Mutating a minibinder against a Pseudomonas AraC-type regulator

The target is an HTH-type transcriptional regulator AraC-type N-terminal domain-containing protein from Pseudomonas.

Target sequence: MTHATPSIKLSTLQQIAPYLSMRGVSPLEFFRRYGISPQVFQYPDAWVPRATCFHIANEMAAVAQDPFAGATVGHLIEVRSLGAWGGLILGSTNLAQACAVAAIHTDLLHQGSDVRIVTEGRTTKLIQQFTGQHGADPKQVILGTLALLRKVPLMSGEPCAIRVHLQNPRERGDEALEEYLGPNLHMNAKHNMIEFDRELLDTPLQPARMTPGKSPRP

Starting binder: MSDDLVWLYAILWYFYLYPEELKEKLKKDPELRKRVKKALEKHKDEVMNGIKEYREIYKELMKVVENA

This is the structural model for those sequences.
């Protein structure tokens, strides 16, 4: 393939329909407008062009009248529903391993999503960016990506120890983001990132039991 | 936002997409069946008075959890 467009795994969009339903918006009508048959969600490993996903997420926010909808949708995603990426995280024996596999394998979910782990002094930072062509405003997918990625250090059971930084400037009503990104939210930051005390990396985790066969769905 | 209601909408959407798969899971998993039934009962008015497409999906799923 000579000119692959960066793409996002369809399974990351799976919570848009229940979110829209909660907001009183028909997901069938919504997806039809963008040429996405609801039946494509029977193929969660399919890939959708990144620009299309960014556009859909922004339109979701508009029809729901929720400028922070991406964070809600990202929060609703269960790690176990994300195939191999989720399995590697849930199979981890400590938080350092969970964070490492989450960062190393972001391209299983989103081509061009980059997460760097930087441990300096007393803190560990998971620094997130989207490389390559965006094709549309990435705002809602950034919010969703950070809400999902935050779930990894939340496995520590220490939600107040986790700080989220967004490059976005402050805007009216953005305190609503604290519900999904936590109480230690910092806007207008240099990087989109998640930051926590490095000692959290030593947190032991109980790996999910290996279950042969199907991945769980709702 | 009610986490419980959003979860129910995820189940209803899943049932729309994979009706036979969910029926099989509900047969084999009594705790899931109980949770789905409880959510359906708790949120009946919200779902039946909301989006039109979910009315029939709700009724069919309720039959499944009552008969399993």
């Amino acid at each position: 393939m000579t000119h692959a467009t960066p793409s996002i795994k369809l399974s990351t969009l799976q919570q848009i329909a229940p979110y829209l339903s909660m907001r009183g918006v028909s997901p069938l009508e919504f997806f039809r407008r963008y040429g996405i048959s609801p039946q494509v969600f029977q193929y969660p490993d399919a890939w959708v062009p990144r620009a299309t996903c960014f556009h859909i997420a922004n339109e979701m926010a508009a029809v729901a009248q929720d400028p922070f909808a991406g964070a809600t949708v990202g929060h609703l995603i269960e790690v176990r529903s994300l195939g191999a990426w989720g399995g590697l995280i849930l199979g981890s024996t400590n938080l350092a391993q969970a964070c490492a596999v989450a960062a190393i394998h972001t391209d299983l979910l989103h081509q061009g999503s980059d997460v760097r782990i930087v441990t300096e002094g007393r803190t560990t930072k998971l620094i997130q960016q989207f490389t390559g062509q965006h094709g549309a405003d990435p705002k809602q997918v950034i919010l969703g990506t950070l809400a999902l990625l935050r779930k990894v250090p939340l496995m520590s059971g220490e939600p107040c120890a986790i700080r989220v930084h967004l490059q976005n400037p402050r805007e009216r009503g953005d305190e609503a983001l604290e519900e999904y990104l936590g109480p230690n939210l910092h806007m207008n930051a240099k990087h989109n990132m998640i930051e926590f005390d490095r000692e959290l990396l030593d947190t032991p985790l109980q790996p999910a039991r290996m279950t042969p066969g199907k991945s769980p769905r709702p | 936002m009610s986490d419980d209601l959003v979860w129910l909408y995820a189940i209803l959407w899943y049932f729309y997409l994979y009706p036979e798969e969910l029926k099989e899971k509900l047969k084999k998993d009594p705790e899931l069946r109980k949770r789905v039934k409880k959510a359906l009962e708790k949120h009946k008015d919200e779902v039946m008075n909301g989006i039109k497409e979910y009315r029939e999906i709700y009724k069919e799923l309720m039959k499944v959890v009552e008969n399993a």

Every structure and outcome here is a computed prediction, not a laboratory measurement.

The first candidate carries Tyr18Asp in a binder loop, and it ranks better than the starting design. The tyrosine hydrogen-bonds to the backbone of target Phe41 and Gln42, whereas the aspartate only grazes Gln42. Binder Ile11 also loses touch with target Pro218, so the contacts do not explain the gain. This candidate becomes the reference.

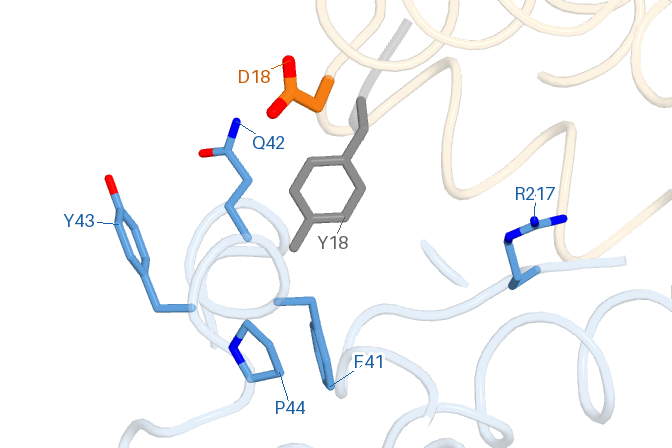
Tyr18Asp near target Phe41 and Gln42, with the old side chain gray, the new one orange and target residues blue. These views use one predicted model apiece and draw its polar contacts as dashes; the description keeps to bonds found in a majority of the models.

Met1Tyr with Leu17Ile ranks far lower, and the reference stands. In the reference, binder Met1 rests on target Met22, and Leu17 on target Pro38 and Phe41. The variant cannot be placed reliably, and either mutation could be responsible.

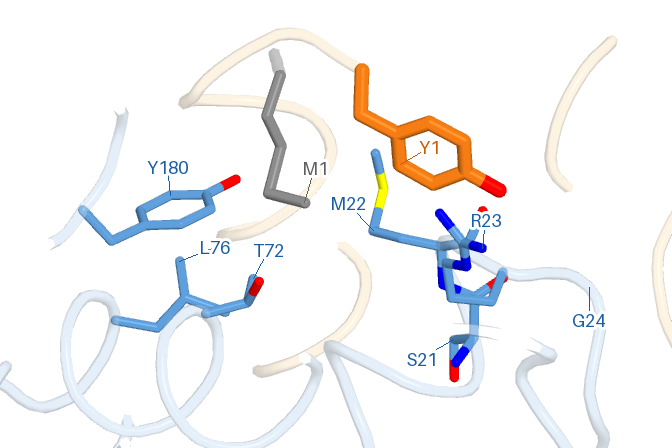
Met1Tyr, overlaid on the earlier pose, near target Met22, Thr72 and Leu76.

Glu53Arg, in the binder's fourth helix, is predicted to be very damaging and is dropped. The glutamate hydrogen-bonds to target Ser26 and leans on Leu28. Although target Glu29 lies nearby, reversing the charge leaves no trustworthy pose, perhaps because arginine cannot accept that hydrogen bond.

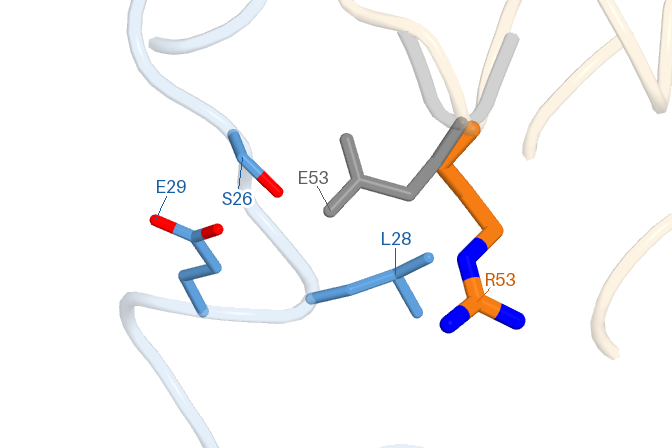
Glu53Arg, overlaid on the earlier pose, near target Ser26, Leu28 and Glu29.

With Leu5Ala and Leu32Phe, the candidate ranks much worse and is set aside. Binder Leu5, in the first helix, covers target Met22, while Leu32, in the third, makes no consistent target contact. The variant's placement is uncertain; lost hydrophobic cover or a disturbed binder fold could each account for that.

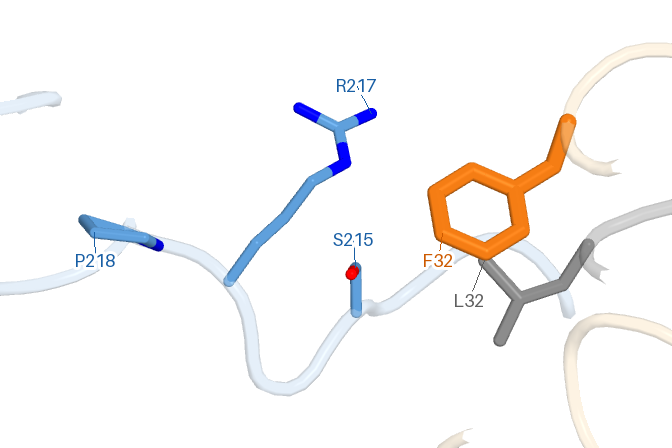
Leu32Phe with target Ser215, Arg217 and Pro218.

Leu17Val with Ile51Val makes the modelled interaction much stronger, giving a new reference. Binder Val17 keeps target Pro38, Phe41 and the backbone hydrogen bond to Gln42, and now also nestles against Gln42. Binder Val51 stays on the target's Gly24–Ser26 loop but lets go of Ser21. Elsewhere, binder Trp13 reaches target Phe41, Tyr16 reaches Pro38, and Asp18 settles on Gln42. Smaller side chains may let the first helix sit closer, though neither mutation is isolated.

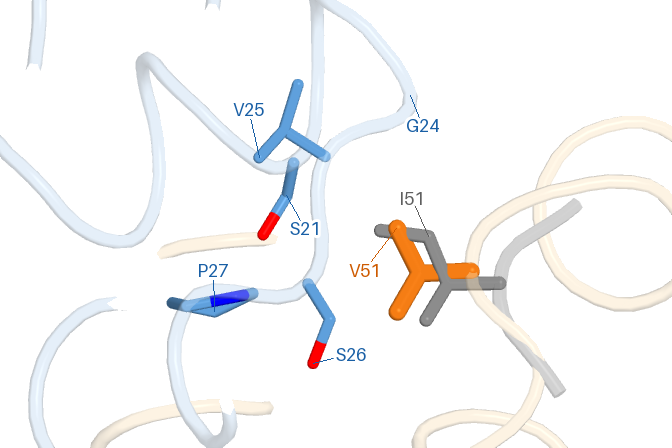
Ile51Val beside target Ser21, Gly24, Val25 and Ser26.

Val6Lys with Tyr54Phe ranks far below the reference and is discarded. Binder Lys6 still touches target Met22 and Leu76, but brings charge to a hydrophobic patch. Phe54, lacking the hydroxyl, loses the hydrogen bond to target Ser21 and lies against Pro27 instead. Binder Leu5, Ala10 and Val17 also lose contacts, and either mutation could be the cause.

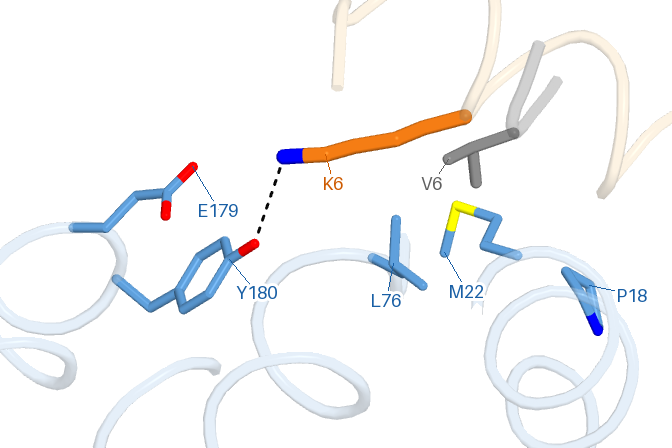
Val6Lys near target Pro18, Met22 and Leu76.

Ala10Gln is predicted to be tolerated, ranking about level with the reference. Like the alanine, this first-helix glutamine sits on target Pro18, and it adds a hydrogen bond to target Gln15. An exposed bond may do little more than replace one to water. The mutation is not kept at this point.

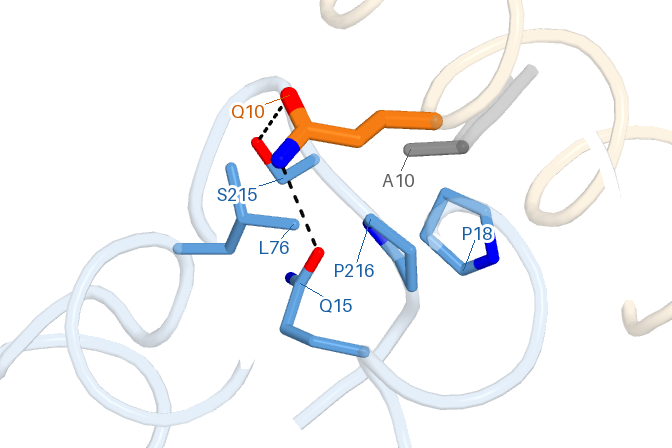
Ala10Gln near target Gln15 and Pro18.

Under Tyr9Phe the modelled interaction gets much weaker, so the tyrosine stays. Both rings lie across target Pro18, Ser21 and Met22, while binder Val51 trades target Val25 for Pro27. No hydrogen bond to the target is seen for the missing hydroxyl, and the contacts hardly explain so large a drop.

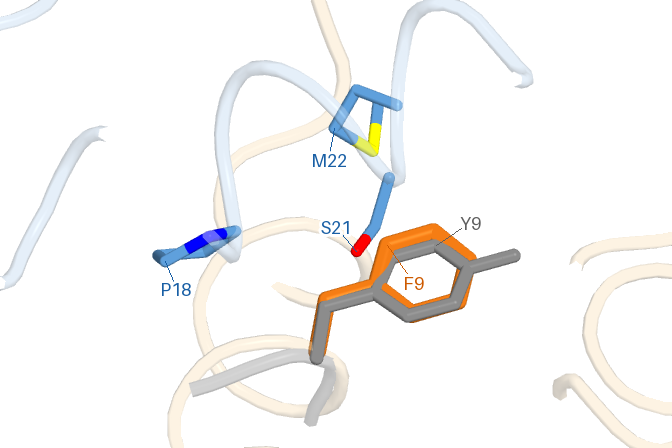
Tyr9Phe against target Pro18, Ser21 and Met22.

Tyr16Leu with Val17His ranks far worse and is not retained. Binder Leu16 holds target Leu28 but no longer reaches Pro38. His17 preserves the backbone hydrogen bond to target Gln42 yet loses the close packing against it, and binder Val51 slips off target Val25. The end of the first helix probably fits less snugly, through one mutation or both.

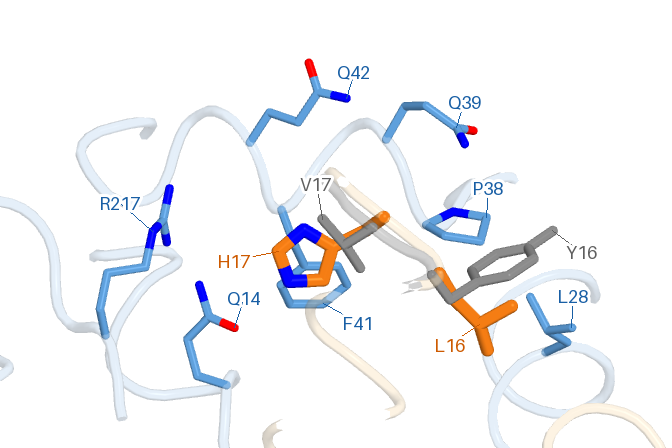
Val17His and Tyr16Leu among target Leu28, Pro38, Phe41 and Gln42.

Tyr9Trp with Val51Asp ranks much lower, leaving the reference unchanged. No dependable pose emerges. Tryptophan may be too bulky for the target's Pro18–Met22 surface, and aspartate may be costly to bury against its Gly24–Ser26 loop; the pair cannot distinguish these possibilities.

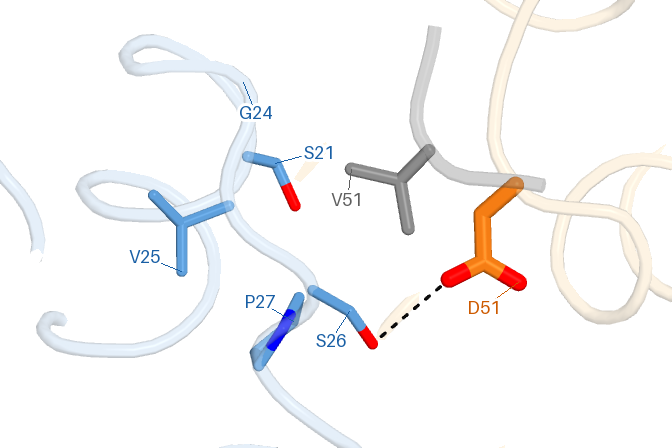
Val51Asp beside target Gly24, Val25 and Ser26.

Val6Thr with Glu21Ile is predicted to be strongly damaging and is rejected. Binder Thr6 keeps target Met22 and Leu76 but offers them a hydroxyl in place of a methyl. In the second helix, Glu21 only brushes target Arg217, and Ile21 has no stable partner. Binder Tyr14 gains a hydrogen bond to target Gln14, while Val51 loses target Val25. Polarity at position 6 is again a suspect, but again it is not tested alone.

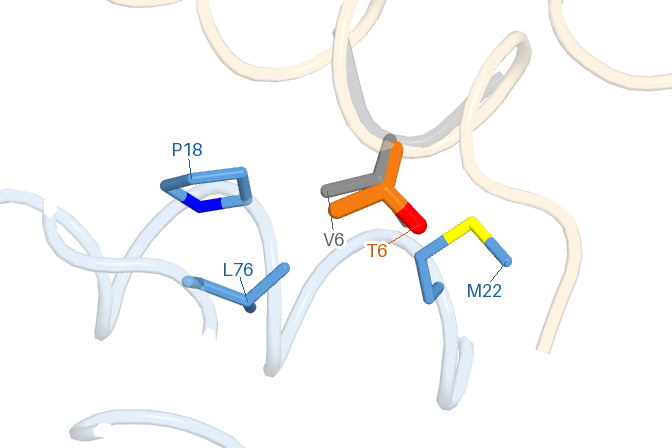
Val6Thr near target Pro18, Met22 and Leu76.

Tyr9Val ranks far worse, and the reference holds. The model can no longer position the binder with confidence. Valine is probably too short to cover target Pro18, Ser21 and Met22 as the ring does.

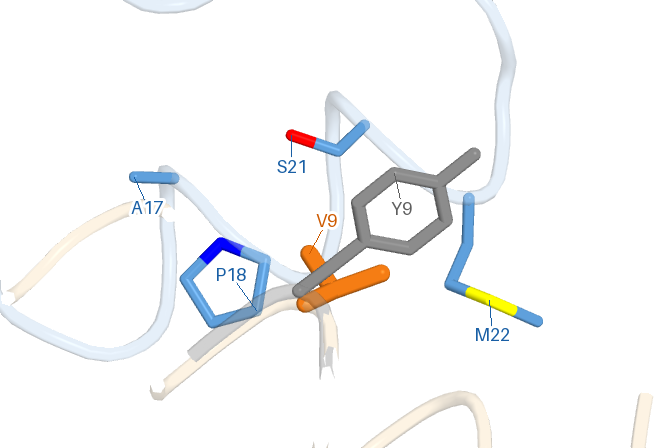
Tyr9Val, overlaid on the earlier pose, near target Pro18, Ser21 and Met22.

Ser2Asn with Ala10Gln is predicted to be advantageous and becomes the reference. Binder Asn2, like the serine, only skims target Met22. Gln10 hydrogen-bonds to target Gln15 and lies against Gln15, Pro18 and Pro216, while binder Met1 gains a backbone hydrogen bond to target Glu179. Since Ala10Gln alone was neutral, Asn2 seems to contribute, perhaps by adjusting the N-terminus, though it may need Gln10 to do so.

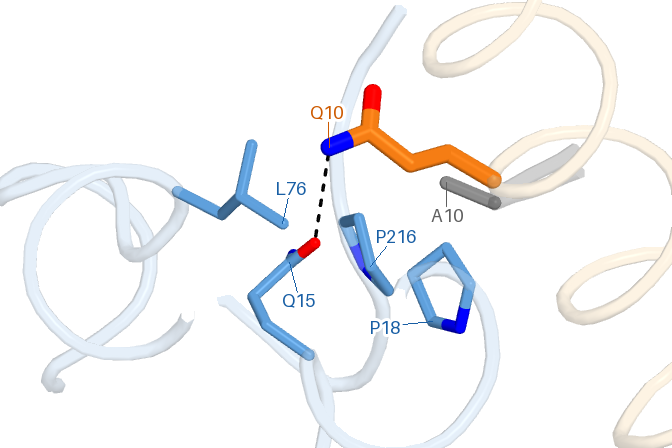
Ala10Gln near target Gln15, Pro18 and Pro216.

Tyr9Phe with Val51Ile ranks about the same as the reference and is not adopted. Binder Phe9 retains the tyrosine's partners, Ile51 regains target Ser21, and Tyr14 picks up target Pro218. The earlier penalty for Tyr9Phe therefore depends on context: Ile51, or the newly added Asn2 and Gln10, may compensate.

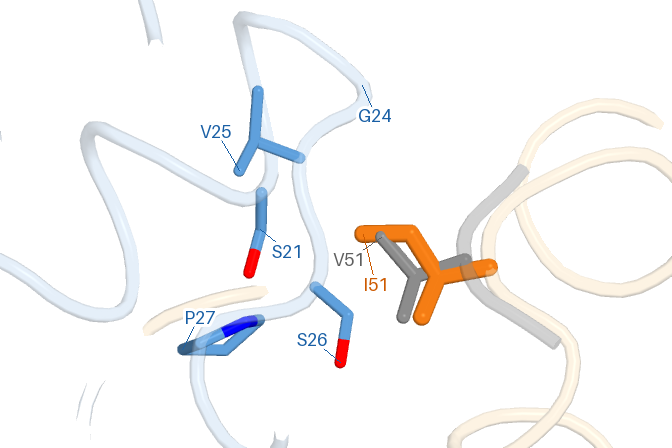
Val51Ile beside target Ser21, Gly24, Val25 and Ser26.

With Glu53Asp the modelled interaction gets stronger, and the mutation joins the reference. The aspartate keeps the hydrogen bond to target Ser26, fits against Ser26, Pro27 and Leu28, and adds a hydrogen bond to the Leu28 backbone. The shorter side chain appears to put its carboxylate just where it can cap the start of that target helix.

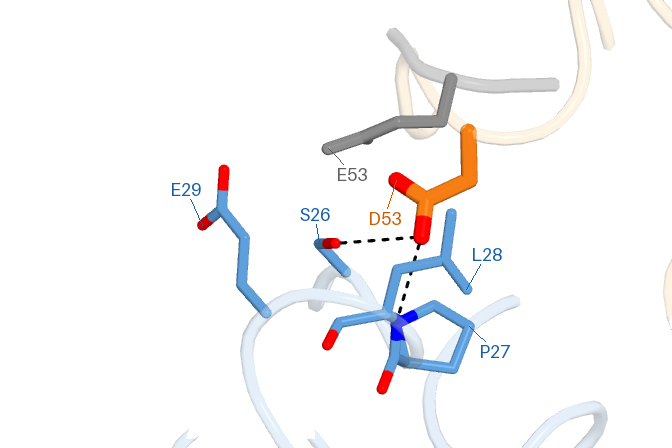
Glu53Asp near target Ser26, Pro27 and Leu28.

Asp18Asn with Asp53Asn ranks far lower and is not kept. Binder Asn18 makes only glancing contact with target Gln42 and Arg217. Asn53 retains the hydrogen bond to target Ser26 and still touches Leu28, but loses the backbone bond and the fit against Ser26 and Pro27. That is consistent with a neutral amide capping less well, although position 18 may share the blame.

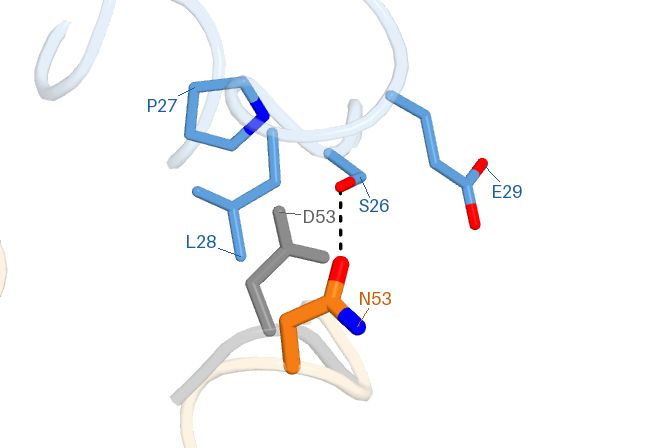
Asp53Asn near target Ser26, Pro27 and Leu28.

The best design overall carries Ser2Asn, Ala10Gln, Leu17Val, Tyr18Asp, Ile51Val and Glu53Asp. It ranks far above the start, and its interface is predicted with confidence.

Final binder: MNDDLVWLYQILWYFYVDPEELKEKLKKDPELRKRVKKALEKHKDEVMNGVKDYREIYKELMKVVENA

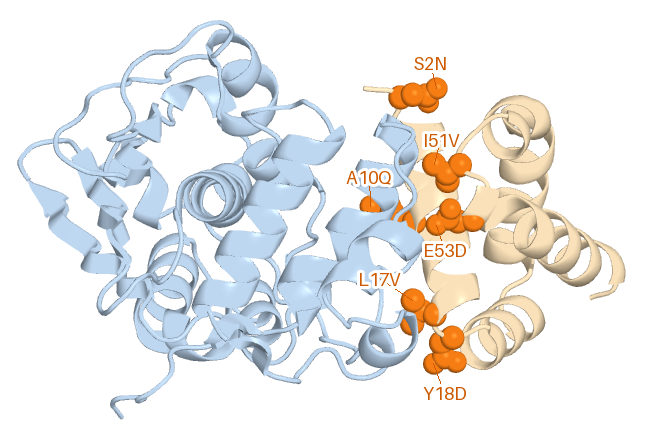
The final complex, with the target pale blue, the binder pale orange and side chains that differ from the start as orange spheres.

The predictions favor a binder that presents a largely hydrophobic first helix to this target. Binder Met1, Leu5 and Val6 gather around target Met22, and position 9 needs a ring, most reliably tyrosine, over target Pro18, Ser21 and Met22. Binder Trp13, never mutated, spans target Ala17, Pro27, Leu28, Phe31, Pro38 and Phe41, with Tyr16 and a compact Val17 alongside. Position 51 suits a branched hydrophobic residue against the target's Gly24–Ser26 loop.

Among polar residues, the predictions favor a short carboxylate at binder position 53 for target Ser26 and the Leu28 backbone, aspartate over tyrosine at 18, and Asn2 together with Gln10. Binder Tyr54 supplies a hydrogen bond to target Ser21. The clearest things to avoid are arginine at 53 and valine at 9. Polar residues at 6 or 51, alanine at 5, and removal of the Tyr54 hydroxyl or the aspartate charges also look unfavorable, but that evidence comes only from paired mutations.